# Shaping a nanobody against a Hexamita cystatin domain

The target is a cystatin domain-containing protein from Hexamita inflata.

Target sequence: MLFLLYSTQMVGGFTERSLDSIDPKIMSLVSDYMLNTVKQKDFKITSVQSQVVAGINFKFTVEFGGKRAILVVFRSLSQQIEVSSYTELNDEM

Starting nanobody, numbered sequentially: QVQLVESGGGLVQPGRSLRLSCAASGYTSSISLVAWYRQAPGKQRELVASIWRSGRAYYADSVKGRFTISRDNGKNTVYLQMNSLKPEDTAVYYCNVVGQGYWGQGTQVTVSS

Structure prediction before any mutation:
Amino acid sequence: MLFLLYSTQMVGGFTERSLDSIDPKIMSLVSDYMLNTVKQKDFKITSVQSQVVAGINFKFTVEFGGKRAILVVFRSLSQQIEVSSYTELNDEM
Amino acid sequence: QVQLVESGGGLVQPGRSLRLSCAASGYTSSISLVAWYRQAPGKQRELVASIWRSGRAYYADSVKGRFTISRDNGKNTVYLQMNSLKPEDTAVYYCNVVGQGYWGQGTQVTVSS
Repeated sequence: MLFLLYSTQMVGGFTERSLDSIDPKIMSLVSDYMLNTVKQKDFKITSVQSQVVAGINFKFTVEFGGKRAILVVFRSLSQQIEVSSYTELNDEM
Repeated sequence: QVQLVESGGGLVQPGRSLRLSCAASGYTSSISLVAWYRQAPGKQRELVASIWRSGRAYYADSVKGRFTISRDNGKNTVYLQMNSLKPEDTAVYYCNVVGQGYWGQGTQVTVSS
């Protein structure tokens, strides 16, 4: 019973979120990743979506230098956060 | 368009305090999350603290308990109160509108005896 109810609540696609609803810690991880790993200080976040899994995926769409990329931050049930994927969308390539 | 200007840096002795200001001008109604970053010579730029318009804040572990970020939305200004300064805090401090690509030009903080 409980598992089925919990599983039902966790099923679904991504839900659009406002940026100011996102925990500053998650926003800071996004900024750190873009600045220090992608080497882009002048990026813009154009959307964020969330998906309930065993935890929460936060899917950020970012733009820089005429490019787009998808950055996913996973927050576990134990509240650990990490970048789980980064994919550049090479629409012009 | 948004312009950011940092001020309040300087040379101070260890254990002293400084207060940095980040004044925003231009189209400031779009500013939601402001962060302070710092960069020491030869190091990567690193997050110090961030604050939402609501006042929700985040701190890097290295500054928790010593630094306080705050904002005055009426003045479009974000502050960083830096207490118990250490030589390791020596850096250029930058403010940034997170996710919108606006950076200030930075203010130098030097903590030295």

All structures and binding outcomes here come from computation, and none has been measured.

## The CDR loops against helix and backbone

Step 1 combines L33I in the binder's CDR1 with Y58P in CDR2, and ranks far lower than the start. Leu33 originally rests on target Met27, and Tyr58 covers the target helix at Pro24, Lys25 and Ser28. The variant has no reliable pose. Losing the aromatic ring may matter, but the two replacements cannot be separated.

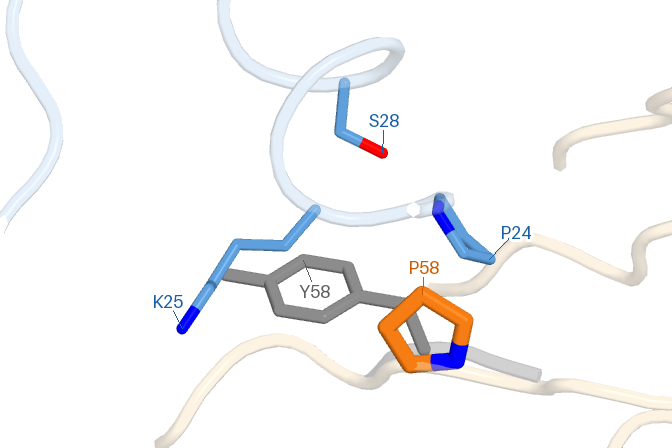
Y58P laid onto the earlier pose, with the old side chain gray, the new one orange and target Pro24, Lys25 and Ser28 blue. Dashes in these pictures mark polar contacts in a single prediction; the text goes by what most predictions agree on, which may be fewer bonds.

Step 2, R53E in CDR2 with G101L in CDR3, gives a much poorer predicted binder. Arg53 only grazes target Asp20, whereas Gly101 makes a backbone-to-backbone hydrogen bond with target Phe43. A side chain might crowd that close approach, though the variant cannot be placed well enough to tell.

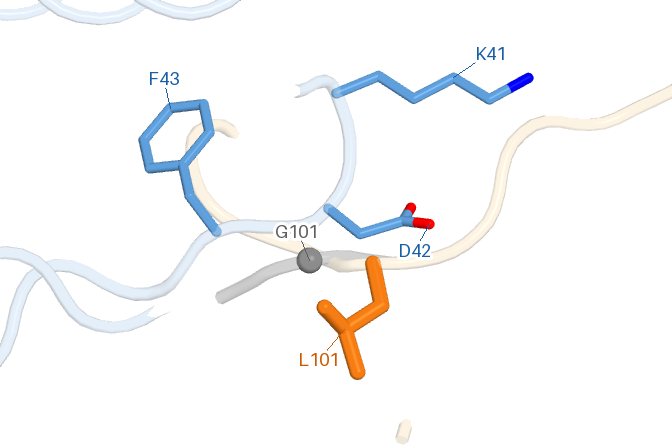
G101L beside target Lys41, Asp42 and Phe43.

Step 3 tries W52K in CDR2 and ranks about level with the start. Trp52 spreads over target Leu19, Asp20, Pro24 and Met27 and hydrogen-bonds to the Ile22 backbone. Lysine packs only against Pro24 but bonds to the backbones of Asp20 and Ile22. Binder Ser32 also gains a hydrogen bond to target Asp20, and binder Arg56 a salt bridge to target Asp23. These polar contacts may offset the lost packing. The start remains the running best.

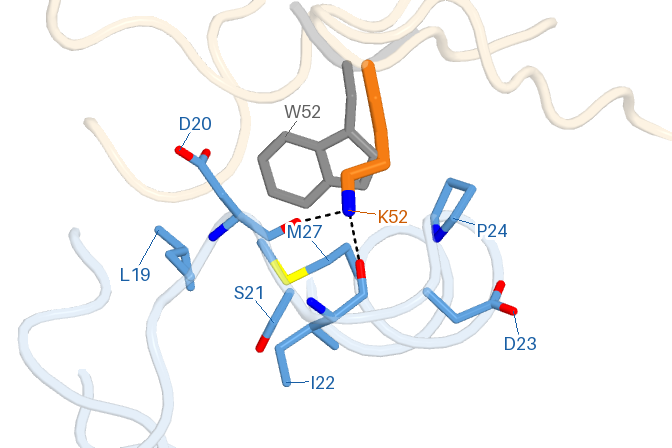
W52K among target Leu19, Asp20, Ile22, Pro24 and Met27.

In step 4, R56F with G101H is computed to be strongly unfavorable. Arg56 in CDR2 skims the target from Asp20 to Pro24, and Gly101 again gains bulk where it pairs with target Phe43. No dependable complex emerges to show which matters more.

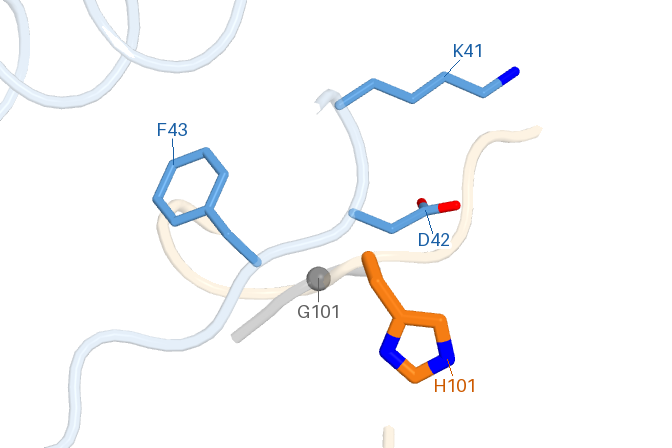
G101H near target Lys41, Asp42 and Phe43.

Step 5, W52F, is expected to reduce affinity. Phenylalanine retains only the contact with target Pro24 and has no ring NH to offer the Ile22 backbone. A new hydrogen bond from binder Ser32 to target Asp20 apparently cannot cover the loss.

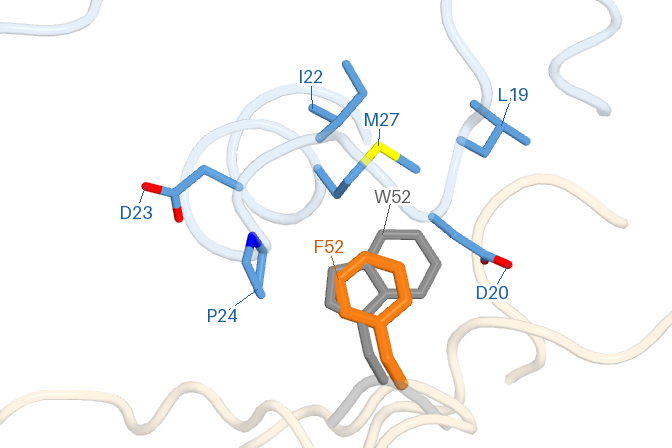
W52F with target Leu19, Asp20, Ile22, Pro24 and Met27.

Step 6 makes S32G in CDR1 and yields a better predicted binder, which becomes the running best. Neither serine nor glycine holds a steady contact with the target, so contacts do not explain the gain. Glycine's flexibility may let the loop settle more comfortably.

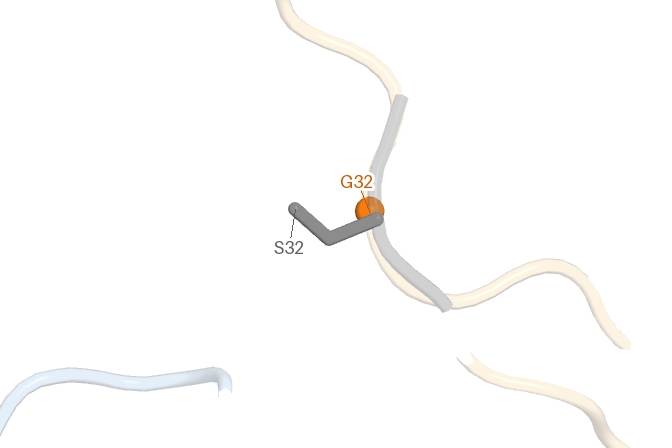
S32G, with no target residue near enough to draw.

Step 7 pairs Y58D with G99K and ranks far below the running best. Aspartate removes the ring lying on target Pro24, Lys25 and Ser28. Lysine adds a long side chain where Gly99, in CDR3, bonds backbone to backbone with Ile45 on a target strand. Either could explain why the pose becomes uncertain.

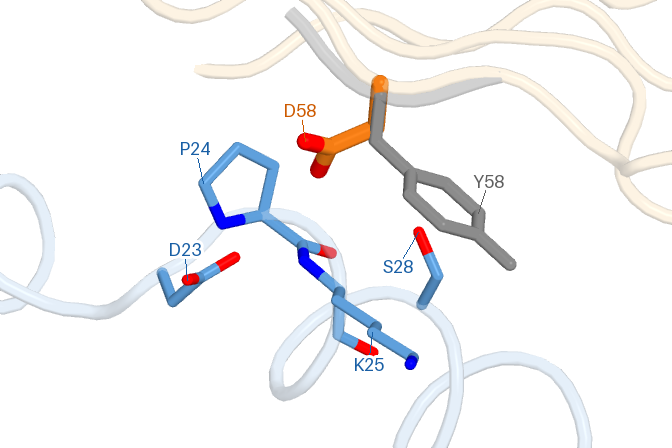
Y58D overlaid on the earlier pose, by target Pro24, Lys25 and Ser28.

Step 8, S50V in CDR2, is expected to reduce affinity sharply. Ser50 hydrogen-bonds to target Ser28, and valine trades its hydroxyl for a branched, nonpolar group. This alone leaves no trustworthy pose, suggesting that the site needs a small polar residue.

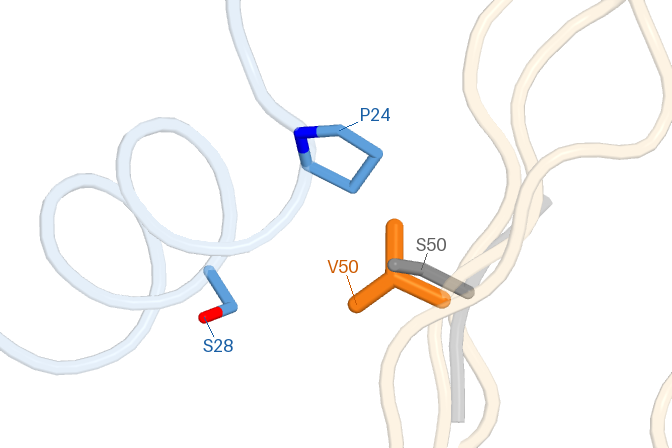
S50V next to target Pro24 and Ser28.

Step 9 brings W52I together with G99Y, and the result is a far poorer predicted binder. Isoleucine lacks the broad ring that spans target Leu19 to Met27, while tyrosine may obstruct the backbone pairing with target Ile45. The new contacts cannot be modelled reliably.

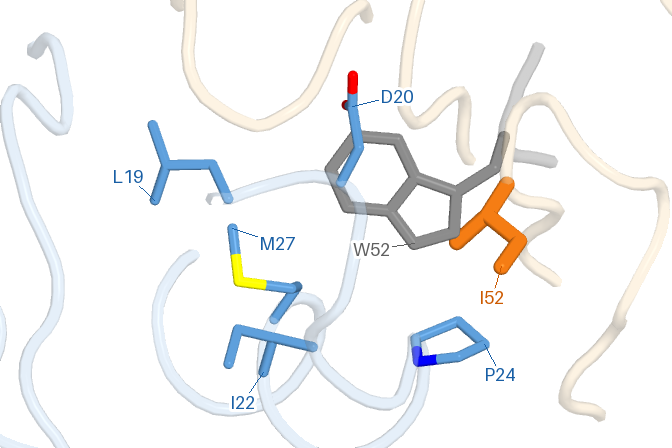
W52I facing target Leu19, Asp20, Ile22, Pro24 and Met27.

## CDR1 and the CDR3 glycines

Step 10 introduces S30D and L33F, both in CDR1, and is computed to be favorable. Where Leu33 touches only target Met27, the larger Phe33 reaches Pro24 too. Binder Tyr37 gains a hydrogen bond to the target's Asp32 backbone, and binder Val98 now meets target Ser31. Position 30 has no steady contact before or after, so fuller coverage of the helix is a plausible explanation, although neither replacement is tested alone. Both join S32G in the running best.

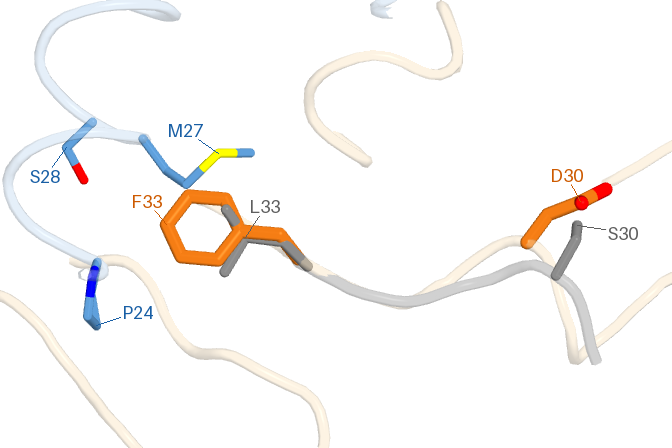
L33F and S30D, with target Pro24, Met27 and Ser28.

In step 11, G99W plus G101I ranks much lower. The two glycines hydrogen-bond to the backbones of target Ile45 and Phe43, and with both replaced no convincing pose remains. Bulky side chains may hold the chains apart or bend CDR3 out of shape.

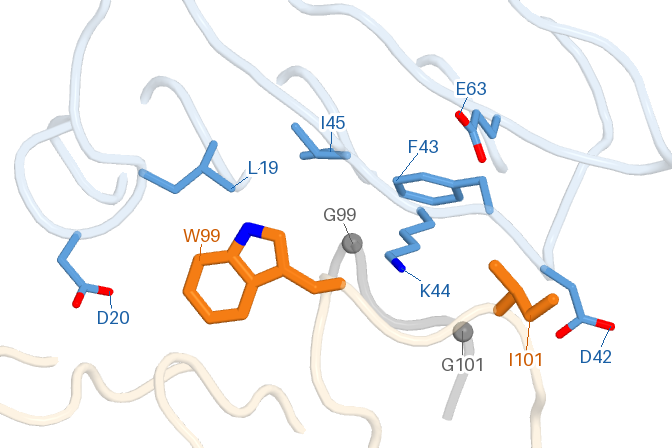
G99W and G101I alongside target Asp42, Phe43, Lys44 and Ile45.

## CDR2 around target Pro24 and Ser28

Step 12, A57M, is computed to be highly unfavorable. Ala57 just brushes target Pro24, and methionine finds no lasting contact. Binder Tyr58 loses its packing against Pro24, and Tyr37 its bond to the target's Asp32 backbone. Binder Arg53 gains a salt bridge to target Asp20, and Arg45 is no longer near the like-charged target Lys41, but the disturbance along the helix seems to outweigh both.

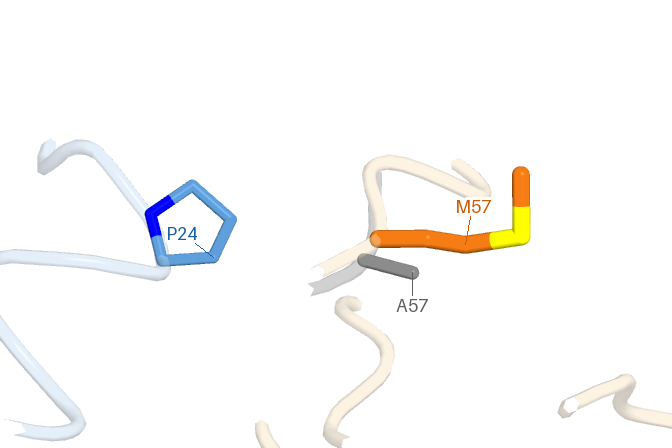
A57M near target Pro24.

Step 13 tests W52Y, which gives a poorer predicted binder. Tyrosine hydrogen-bonds to the backbones of target Leu19 and Ile22 and lies against both, as well as Asp20 and Pro24. It misses Met27, but so does lysine, which holds level, so that loss is at most part of the explanation.

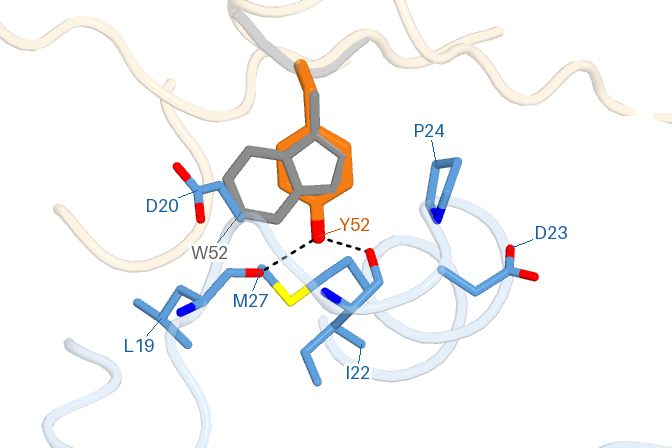
W52Y amid target Leu19, Asp20, Ile22, Pro24 and Met27.

With S50R and G99K, step 14 is expected to reduce affinity greatly. Long, positively charged side chains replace two small residues that hydrogen-bond to target Ser28 and Ile45, respectively. Crowding is plausible at either site, but the binder's placement is unresolved.

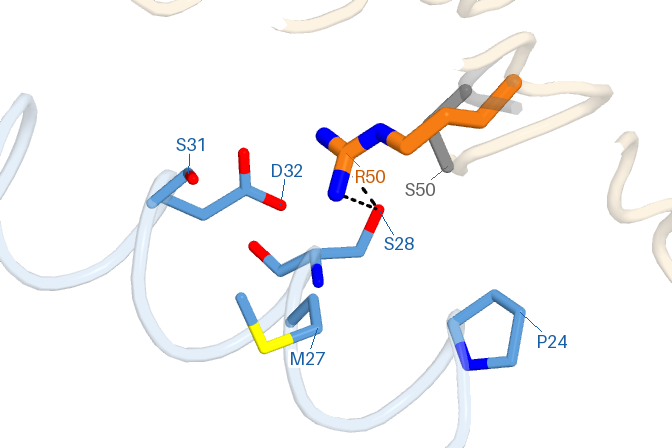
S50R by target Pro24, Met27, Ser28, Ser31 and Asp32.

## CDR3 and CDR2, from target Phe43 to Asp20

Step 15 installs A57P and G101P, and ranks far lower. Ala57 makes only glancing contact with target Pro24, while Gly101 pairs with the target's Phe43 backbone. Proline restricts the backbone and lacks an amide hydrogen, so it could distort either loop. No credible pose is available to check.

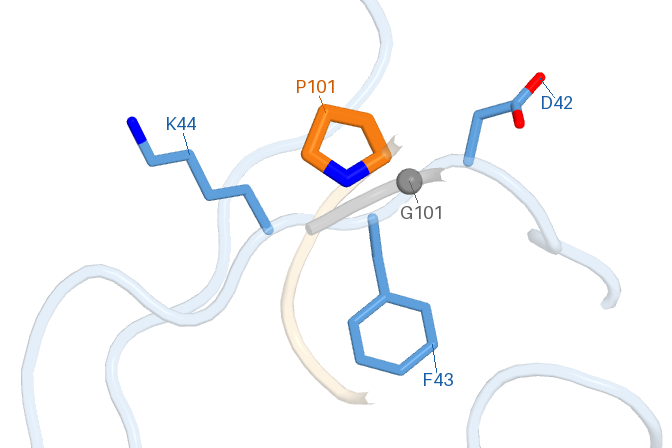
G101P opposite target Asp42, Phe43 and Lys44.

Step 16, V98L in CDR3, produces a much poorer predicted binder. Valine sits against target Ser31, and leucine reaches Met27 and Phe43 as well, yet binder Tyr37 loses its bond to the target's Asp32 backbone. The extra carbon may wedge the surfaces out of alignment, so touching more residues need not mean a better fit.

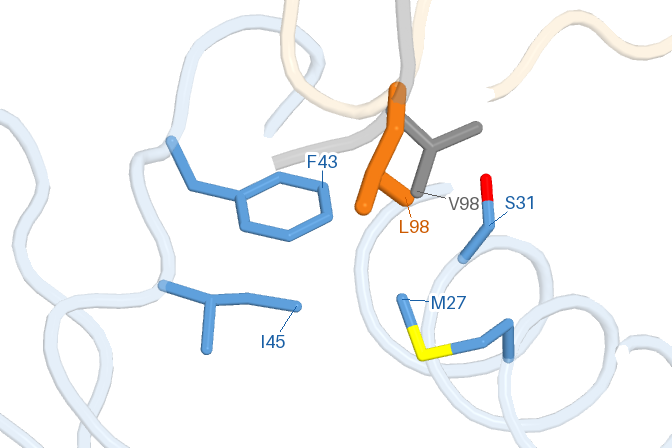
V98L among target Met27, Ser31, Phe43 and Ile45.

In step 17, the CDR2 pair S50K and Y58R is computed to be very unfavorable. It removes both the hydroxyl bonded to target Ser28 and the ring over Pro24, Lys25 and Ser28. Added positive charge near target Lys25 may also hurt, though the pose is too uncertain to say.

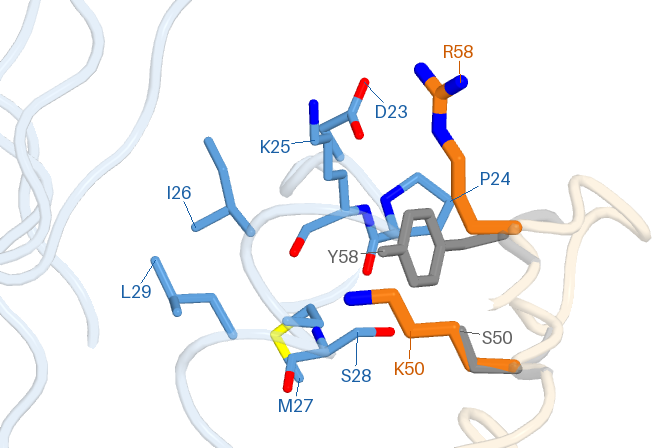
Y58R and S50K superposed on the earlier pose, with target Pro24, Lys25 and Ser28.

Step 18 makes W52V and ranks lower. Of tryptophan's contacts, valine keeps only target Pro24. Binder Arg56 loses its bond to the target's Asp20 backbone, while binder Arg53 gains packing and a salt bridge with Asp20. Binder Arg45 also moves clear of target Lys41, but these gains apparently do not replace the ring's contacts.

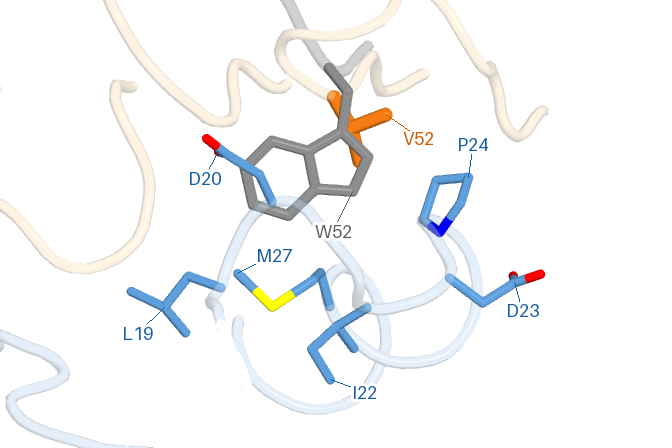
W52V with target Leu19, Asp20, Ile22, Pro24 and Met27.

## The whole interface

The best design carries S30D, S32G and L33F. It is a far better predicted binder than the start, and its interface is modelled with confidence.

Final sequence: QVQLVESGGGLVQPGRSLRLSCAASGYTSDIGFVAWYRQAPGKQRELVASIWRSGRAYYADSVKGRFTISRDNGKNTVYLQMNSLKPEDTAVYYCNVVGQGYWGQGTQVTVSS

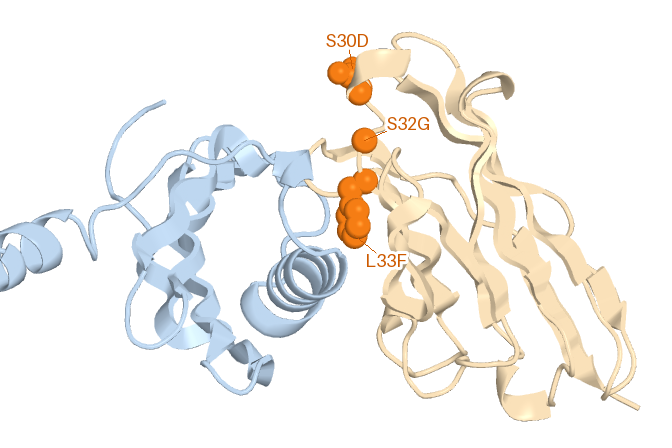
The final complex, with the target pale blue, the binder pale orange and side chains that differ from the start as orange spheres.

The predictions favor aromatic cover for the target's helical surface: binder Phe33 on Pro24 and Met27, Tyr58 on Pro24, Lys25 and Ser28, and Trp52 reaching across to Leu19 and Asp20. At position 52, lysine does about as well with a different polar network, whereas phenylalanine, tyrosine and valine fall short. Gly32 is favored without any steady contact.

The binder's framework contributes too, though no step tests it. Tyr37 bonds to target Ser31 and Asp32, Gln44 and Arg45 meet target Asn36, Leu47 touches target Ser28, and Trp103 lies on target Leu35 and Lys41.

Elsewhere the predictions favor keeping binder residues small: serine at 50 for its hydrogen bond to target Ser28, alanine at 57 and valine at 98. They also favor Gly99 and Gly101 for backbone pairing with target Ile45 and Phe43, although that evidence comes only from paired replacements. At these five positions, the computed outcomes argue against added bulk, long charged side chains and proline.